Design review of a minibinder against a Bacillus toyonensis CapA domain protein

The target was the capsule synthesis protein CapA domain-containing protein from Bacillus toyonensis, possibly a single domain of it.

Target sequence: MLCLFLRYKWDSRSPSKPYLINQINTLQIKKEIQQAKQIADVVVLSLHFGTEYERLPNAEQVQLAKDFANQGADIIIGTHPHVLQPMTFIEREDGQRSLVIYSLGNFLSAQDKLYTKIGGIARIQVVKSTHHHKSRISLQHPTFLPTYTTYHNWRDFRVIPLQPLANRNMQYKEIQNI

Starting binder, 65 residues: MSRVEKTFTDDDDEELTVTIEQDGNLSTIIIKDSDGYIIKFVFDEDGDLIYMLFVDSNGRILFER

The two are predicted to dock like this:
């Protein structure tokens, strides 16, 4: 199974002719996604987009994710807001679906506000099946592990998983020693 | 049902509370920040994410899947 990763930085803050410039960039990006899908089984986009510290995706993030999913992007991963935003499926016009994570928040980075220390690790099973000489990609069993990043004086970074592990919770003694 | 809770505090006395619950075959993680925003995740017994909720400080649902 071949995966291709494409990375784009989206800038919606251009003050002059922003609509025309964004439309041209969108067309070029869609072409590149479609070309990547011709070569690869799975196309993953990394998009630096959205508004810092907003807890929800804005309308532009939502529309871009829909547009790029319809061009063949299978997985879309957002960065830039520095806070966790939702993970959801996008139903494509072709009847398939893409996974979007509008923002993974922060991971092993120094942020001073508590809510910006929440990030996560996303997991999805990618299944390639072949029927009648045609291949199809299926995304199955989505899960998410929220994390909390701690540090002191820009050192001693730790990522604390926030998972429901009754049998794997730190023992009371271990918590007291930290 | 079991429940574990941890509160993180910064130098400005702002708090972030993480609650982890196990109720039957379902596991729940709740993250509440000092602005009153709440994020809730629910997982099945296989560890798959089956429910996600984002709520503002007034209890308004911002996102639900």
């Amino acid at each position: 199974m071949l995966c291709l990763f494409l990375r784009y930085k989206w800038d919606s803050r251009s003050p002059s002719k922003p609509y025309l410039i964004n439309q041209i960039n969108t067309l070029q990006i869609k072409k590149e996604i479609q070309q990547a899908k011709q070569i690869a089984d799975v196309v993953v986009l990394s998009l630096h987009f959205g508004t810092e510290y907003e807890r929800l995706p804005n309308a532009e993030q939502v529309q871009l994710a829909k547009d790029f999913a319809n061009q063949g992007a299978d997985i879309i991963i957002g960065t830039h807001p520095h806070v966790l935003q939702p993970m959801t499926f996008i139903e494509r016009e072709d009847g398939q679906r893409s996974l979007v994570i509008y923002s993974l928040g922060n991971f092993l980075s120094a942020q001073d506000k508590l809510y910006t220390k929440i990030g996560g690790i996303a997991r999805i099973q990618v299944v390639k099946s072949t029927h009648h000489h045609k291949s199809r990609i299926s995304l199955q069993h989505p899960t998410f592990l929220p994390t909390y990043t701690t540090y002191h004086n820009w050192r001693d970074f730790r990522v604390i998983p926030l998972q429901p592990l009754a049998n794997r919770n730190m023992q009371y003694k271990e918590i007291q020693n930290i | 049902m079991s429940r574990v809770e941890k509160t993180f505090t910064d130098d400005d006395d702002e708090e972030l509370t993480v609650t982890i619950e196990q109720d039957g075959n379902l596991s729940t993680i709740i993250i509440k920040d000092s602005d009153g925003y709440i994020i809730k995740f629910v997982f099945d017994e296989d560890g798959d994410l089956i429910y996600m909720l984002f709520v503002d400080s007034n209890g308004r649902i911002l996102f639900e899947r």

The starting design laid six strands against the target, making largely nonpolar contacts. At one end, binder F8, D10, L16 and I31 covered target L114, I118 and Y148, while binder D33 and D35 formed salt bridges with target R55, against which binder Y37 rested. In the middle, binder V18, I20, I29, F41 and F43 met target F144, P146, L162 and P164. The binder's G47 to L49 loop hydrogen bonded to target H141 to T143. At the other end, binder M52, F54, L62 and F63 lay over target L56 and Q85 to T88.

All structures and effects on binding were computed, and none was measured. Every substitution was in the binder and was compared with the best design so far.

Round 1. With I20->E and M52->E together, predicted affinity was compromised. Binder I20 had rested against target P164, and M52 against target P86 and M87; the variant could not be placed with confidence. Carboxylates are costly to bury against nonpolar groups, a likely reason, though the two effects could not be separated. Neither was kept.

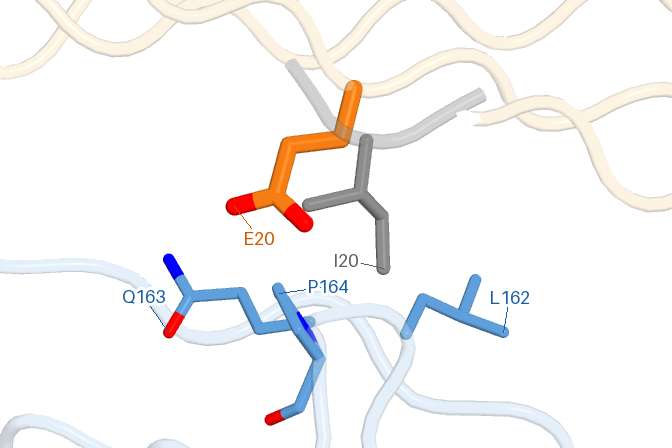
I20->E near target L162, Q163 and P164, with the old side chain gray, the new one orange and target residues blue. In every panel, a dashed line is a polar contact in that particular model; the discussion ignores those that don't recur across predictions.

Round 2. The I29->V substitution lowered predicted affinity for the target and was dropped. Binder I29, in the third strand, had spanned target P146 and P164, whereas the valine variant had no reliable pose. Valine is one carbon smaller and may have left the space between the prolines underfilled.

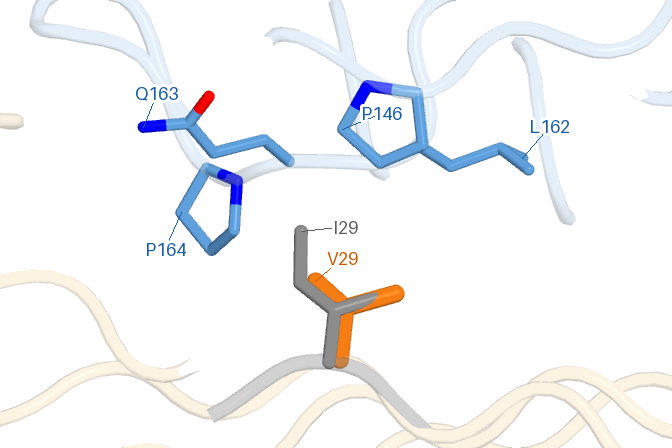
I29->V with target P146, L162, Q163 and P164.

Round 3. For the S2->E variant, the modelled strength of binding persisted. Binder S2 had made no lasting contact, and glutamate only grazed target L165, suggesting a position too peripheral to matter much. Serine stayed.

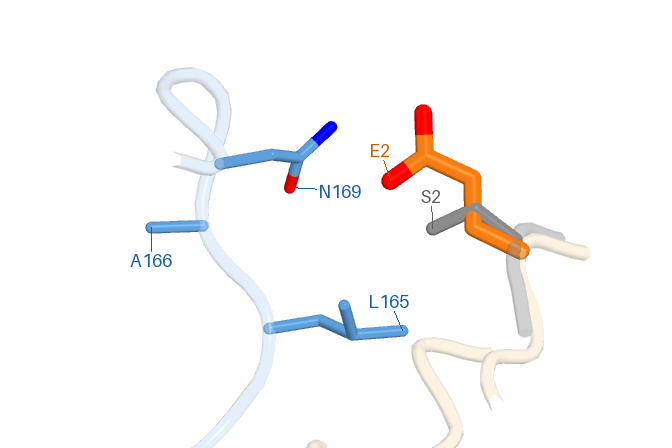
S2->E with target L165, A166 and N169.

Round 4. With F54->R and F63->L, predicted affinity was severely compromised. Both binder rings had leaned on target P86, with F54 also meeting target Q85 and F63 target T88. No dependable pose remained. Aromatic faces suit proline rings, and trading two for a charged chain and a smaller aliphatic one probably undermined this patch. The pair was discarded, with neither tested alone.

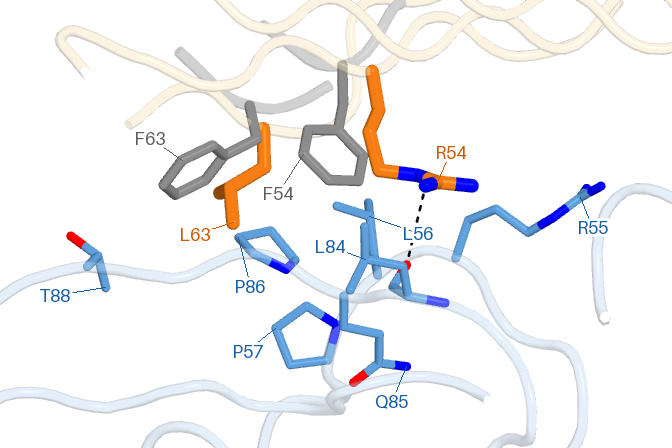
F54->R and F63->L with target R55, L56, P57, L84, Q85, P86 and T88.

Round 5. The D11->K substitution left computed affinity about the same. Neither residue in this binder loop held a contact with the target, which probably explains why reversing the charge mattered so little. It was not retained.

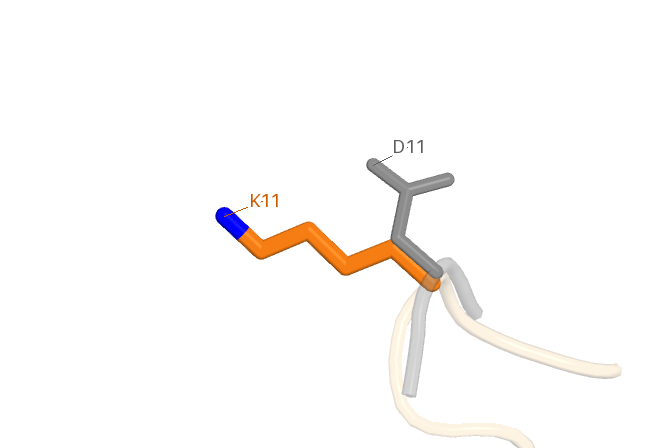
D11->K, with no target residue close enough to be drawn.

Round 6. For the R65->N variant, the predicted strength of binding grew. The binder's terminal arginine had brushed target T88 and F89, and asparagine made no consistent contact in this model, so the contacts did not explain the gain. This became the best design so far.

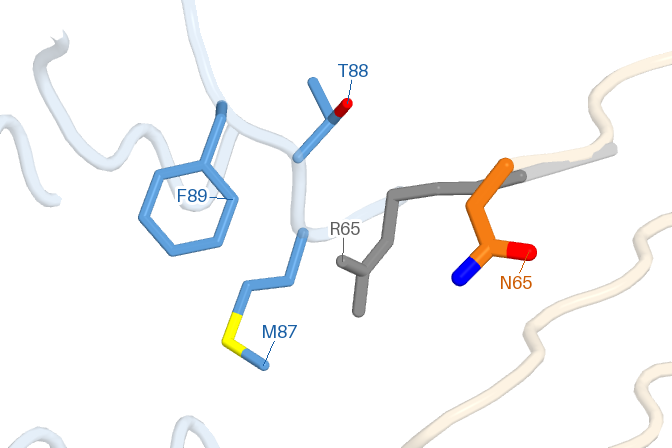
R65->N with target M87, T88 and F89.

Round 7. With F54->Y, predicted affinity declined. The binder's new tyrosine preserved the contacts with target Q85 and P86 and added target L56. Its hydroxyl showed no hydrogen bond, which may have carried a desolvation cost, but the contacts offered no firm explanation. The design kept phenylalanine.

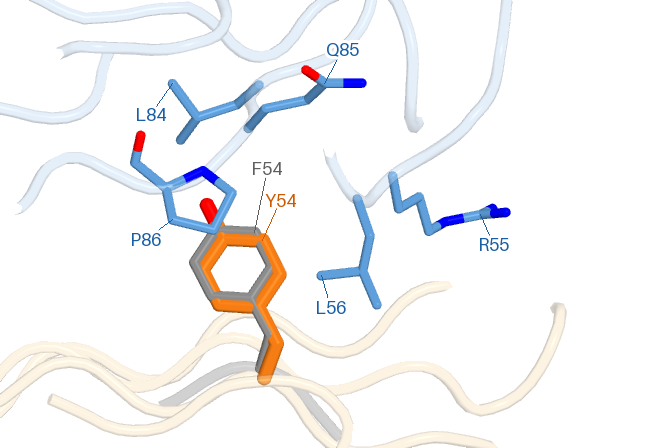
F54->Y with target R55, L56, L84, Q85 and P86.

Round 8. The Y37->L substitution boosted predicted affinity and was carried forward. Like tyrosine, leucine in the fourth strand lay against target R55. Elsewhere, binder E14 gained a salt bridge with target K113, binder L16 reached target Y115 and binder F54 reached target L56, while binder D35 lost its bridge to target R55. The smaller side chain may have let the sheet settle differently.

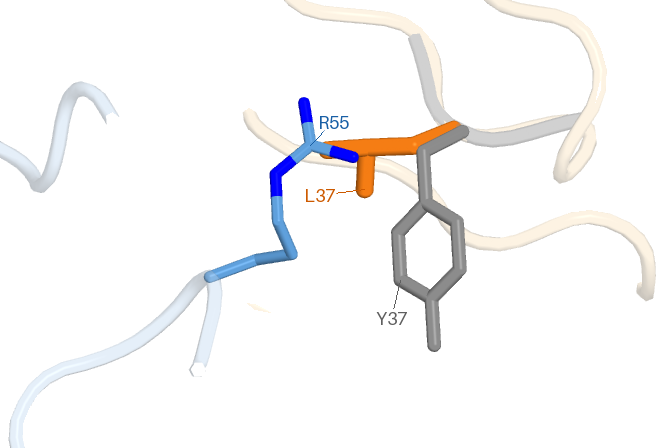
Y37->L beside target R55.

Round 9. For the F43->Y variant, the modelled strength of binding increased. Binder F43 had touched target F144 and P164. Tyrosine stayed against the proline and hydrogen bonded to the backbone of target F144, while binder V4 picked up target Y172. Satisfying a backbone polar group without giving up the ring plausibly accounted for the gain. The substitution was kept.

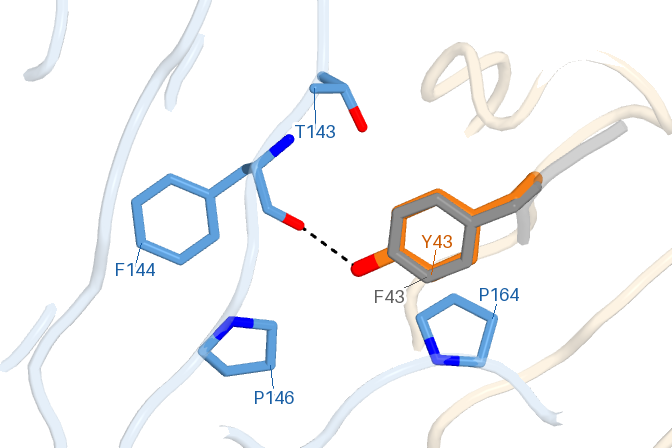
F43->Y with target T143, F144, P146 and P164.

Round 10. With I20->F and F54->Y together, predicted affinity improved, and both were adopted. Binder position 20 moved from target P164 and L165 to a broader contact with L162, Q163 and L165. Binder Y54 retained target L56 and P86, left Q85 and hydrogen bonded to the backbone of target L84. Binder K6 lost target I175, and binder D35 lost target Y115. Tyrosine had been unfavorable in round 7, so the larger ring at 20 may have driven the gain. However, the background had changed and the hydroxyl now had a partner, leaving the credit unresolved.

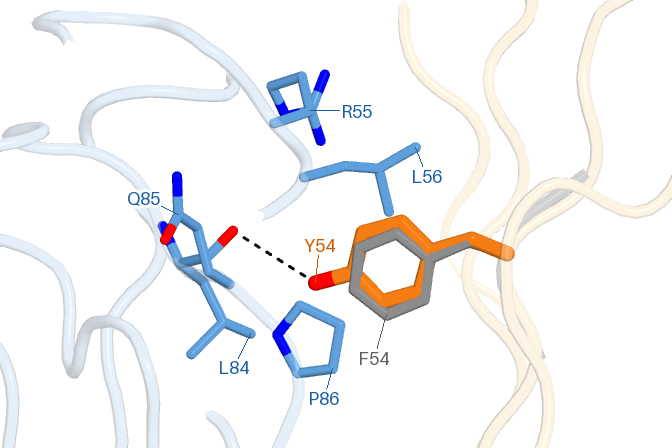
F54->Y with target R55, L56, L84, Q85 and P86.

Round 11. The E14->D substitution had little effect on predicted affinity. Both binder acids lay against target K113 and L114 and hydrogen bonded to the L114 backbone, so the shorter chain apparently sufficed. Binder V4 also gained target Q176. Glutamate stayed.

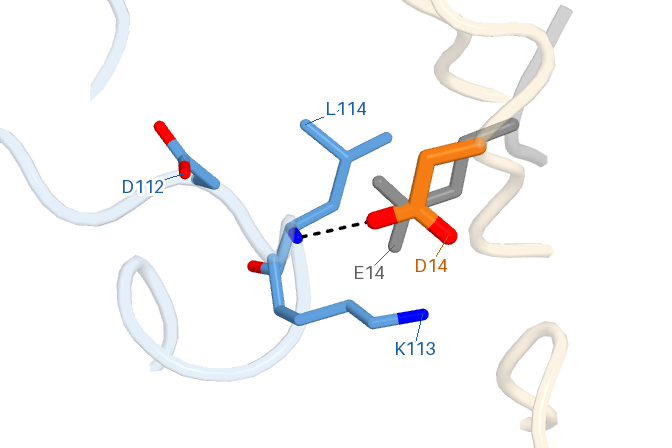
E14->D with target D112, K113 and L114.

Round 12. For the N65->T variant, the computed strength of binding held roughly steady. Binder N65 had by now acquired a hydrogen bond to the backbone of target M87, which threonine exchanged for contact with target T88. The two interactions may have been of similar worth, and asparagine was retained.

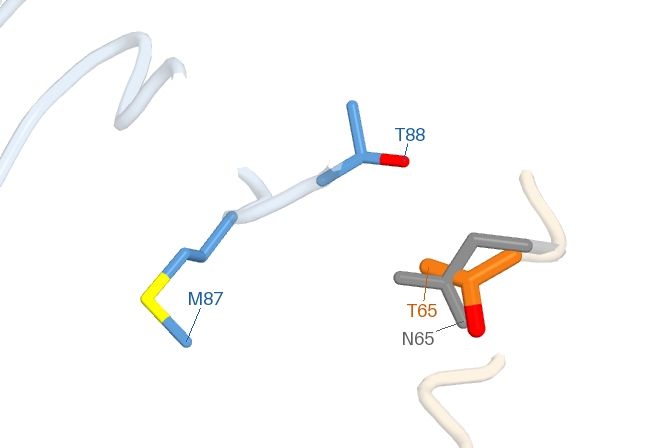
N65->T with target M87 and T88.

Round 13. With E21->D, predicted affinity fell sharply. Binder E21 had only skimmed target L165, yet the variant could not be confidently positioned, a loss that this contact did not explain. Aspartate is a poorer strand former than glutamate and may have unsettled the second strand. It was rejected.

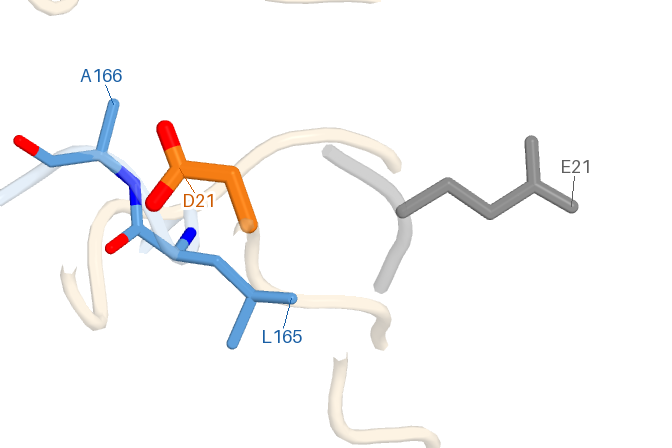
E21->D, laid onto the earlier design's pose, with target L165 and A166.

Round 14. The K6->M substitution greatly reduced predicted affinity and was dropped. Binder K6, in the first strand, had rested against target I178, but methionine held no contact. Binder E14 also lost target K113 and L114, including its backbone hydrogen bond. Removing the charge may have shifted the first two strands, though the mechanism was unclear.

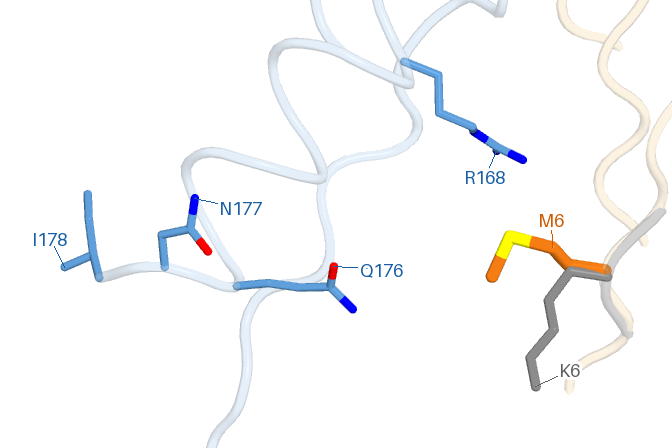
K6->M with target R168, Q176, N177 and I178.

Round 15. For the variant with F8->L and V18->N, the predicted strength of binding shrank greatly. Binder L8 kept target Y148 but exchanged L162 for I175. Binder N18 still met target L162 and hydrogen bonded to its backbone. Binder L16 lost target Y115 and Y148, and binder F20 lost target L162. New contacts from binder E14, I29 and I31, to target K113, Q163 and P146 respectively, did not compensate. Thinner nonpolar cover around target Y148 and L162 was a likely cause, and neither substitution was kept.

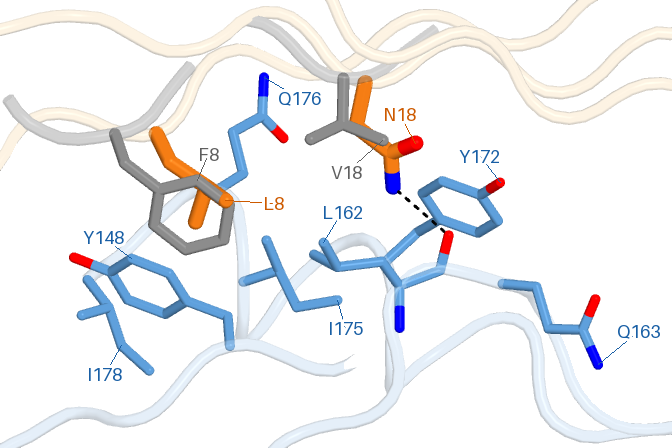
F8->L and V18->N with target Y148, L162, Q163, Y172, I175, Q176 and I178.

Round 16. With F8->L and L62->A, predicted affinity was compromised. Binder L8 again kept target Y148 and lost L162, while binder A62 still touched target L56. Binder L16, I31 and D35 lost target Y148, I118 and K113 respectively, although binder F20 gained target R168 and binder Y54 regained target Q85. The losses shared with round 15 suggested a role for the ring at binder position 8, but F8->L was never tested alone. Both were discarded.

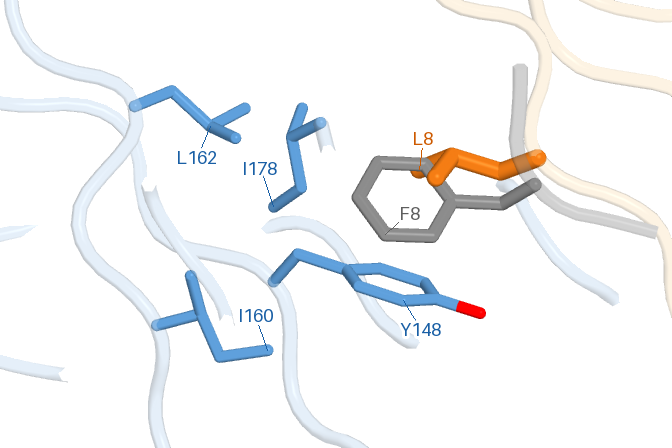
F8->L with target Y148, I160, L162 and I178.

The best design overall came from round 10 and carried I20->F, Y37->L, F43->Y, F54->Y and R65->N. It was predicted to bind far better than the start, with a confidently modelled interface.

Final binder: MSRVEKTFTDDDDEELTVTFEQDGNLSTIIIKDSDGLIIKFVYDEDGDLIYMLYVDSNGRILFEN

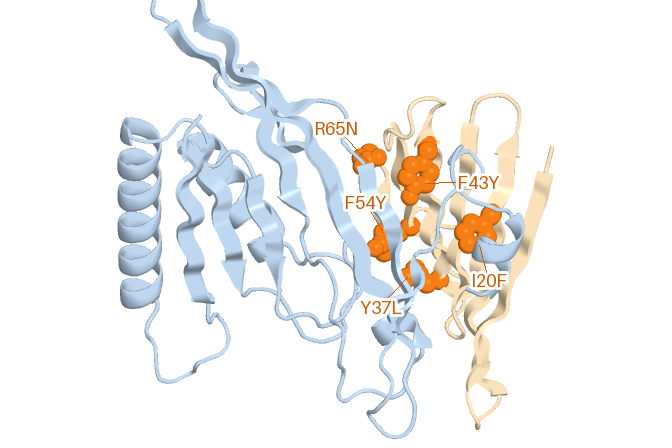
The final complex, with the target pale blue, the binder pale orange and side chains that differ from the start as orange spheres.

The predictions favored broad nonpolar cover of this target: isoleucine at binder 29 across target P146 and P164, and leucine at binder 37 against target R55. Evidence from paired substitutions also supported F8, V18 and F20 around target Y148 and L162 to L165, and M52, L62 and aromatics at 54 and 63 over target L56 and P86 to T88. A hydroxyl was favored where it reached target backbone, most clearly from binder Y43 to target F144; the case for binder Y54 was mixed. The binder's D33 bridge to target R55 and its G47 to L49 hydrogen bonds were present in both the starting and final designs but were never probed.

Binder positions 2, 11 and 14 tolerated the substitutions tried, and 65 did better with a small polar residue than with arginine. The predictions argued against putting charges on the proline patches, shrinking the side chains that covered them, or replacing binder K6 with methionine or E21 with aspartate, despite the sparse contacts of those two residues.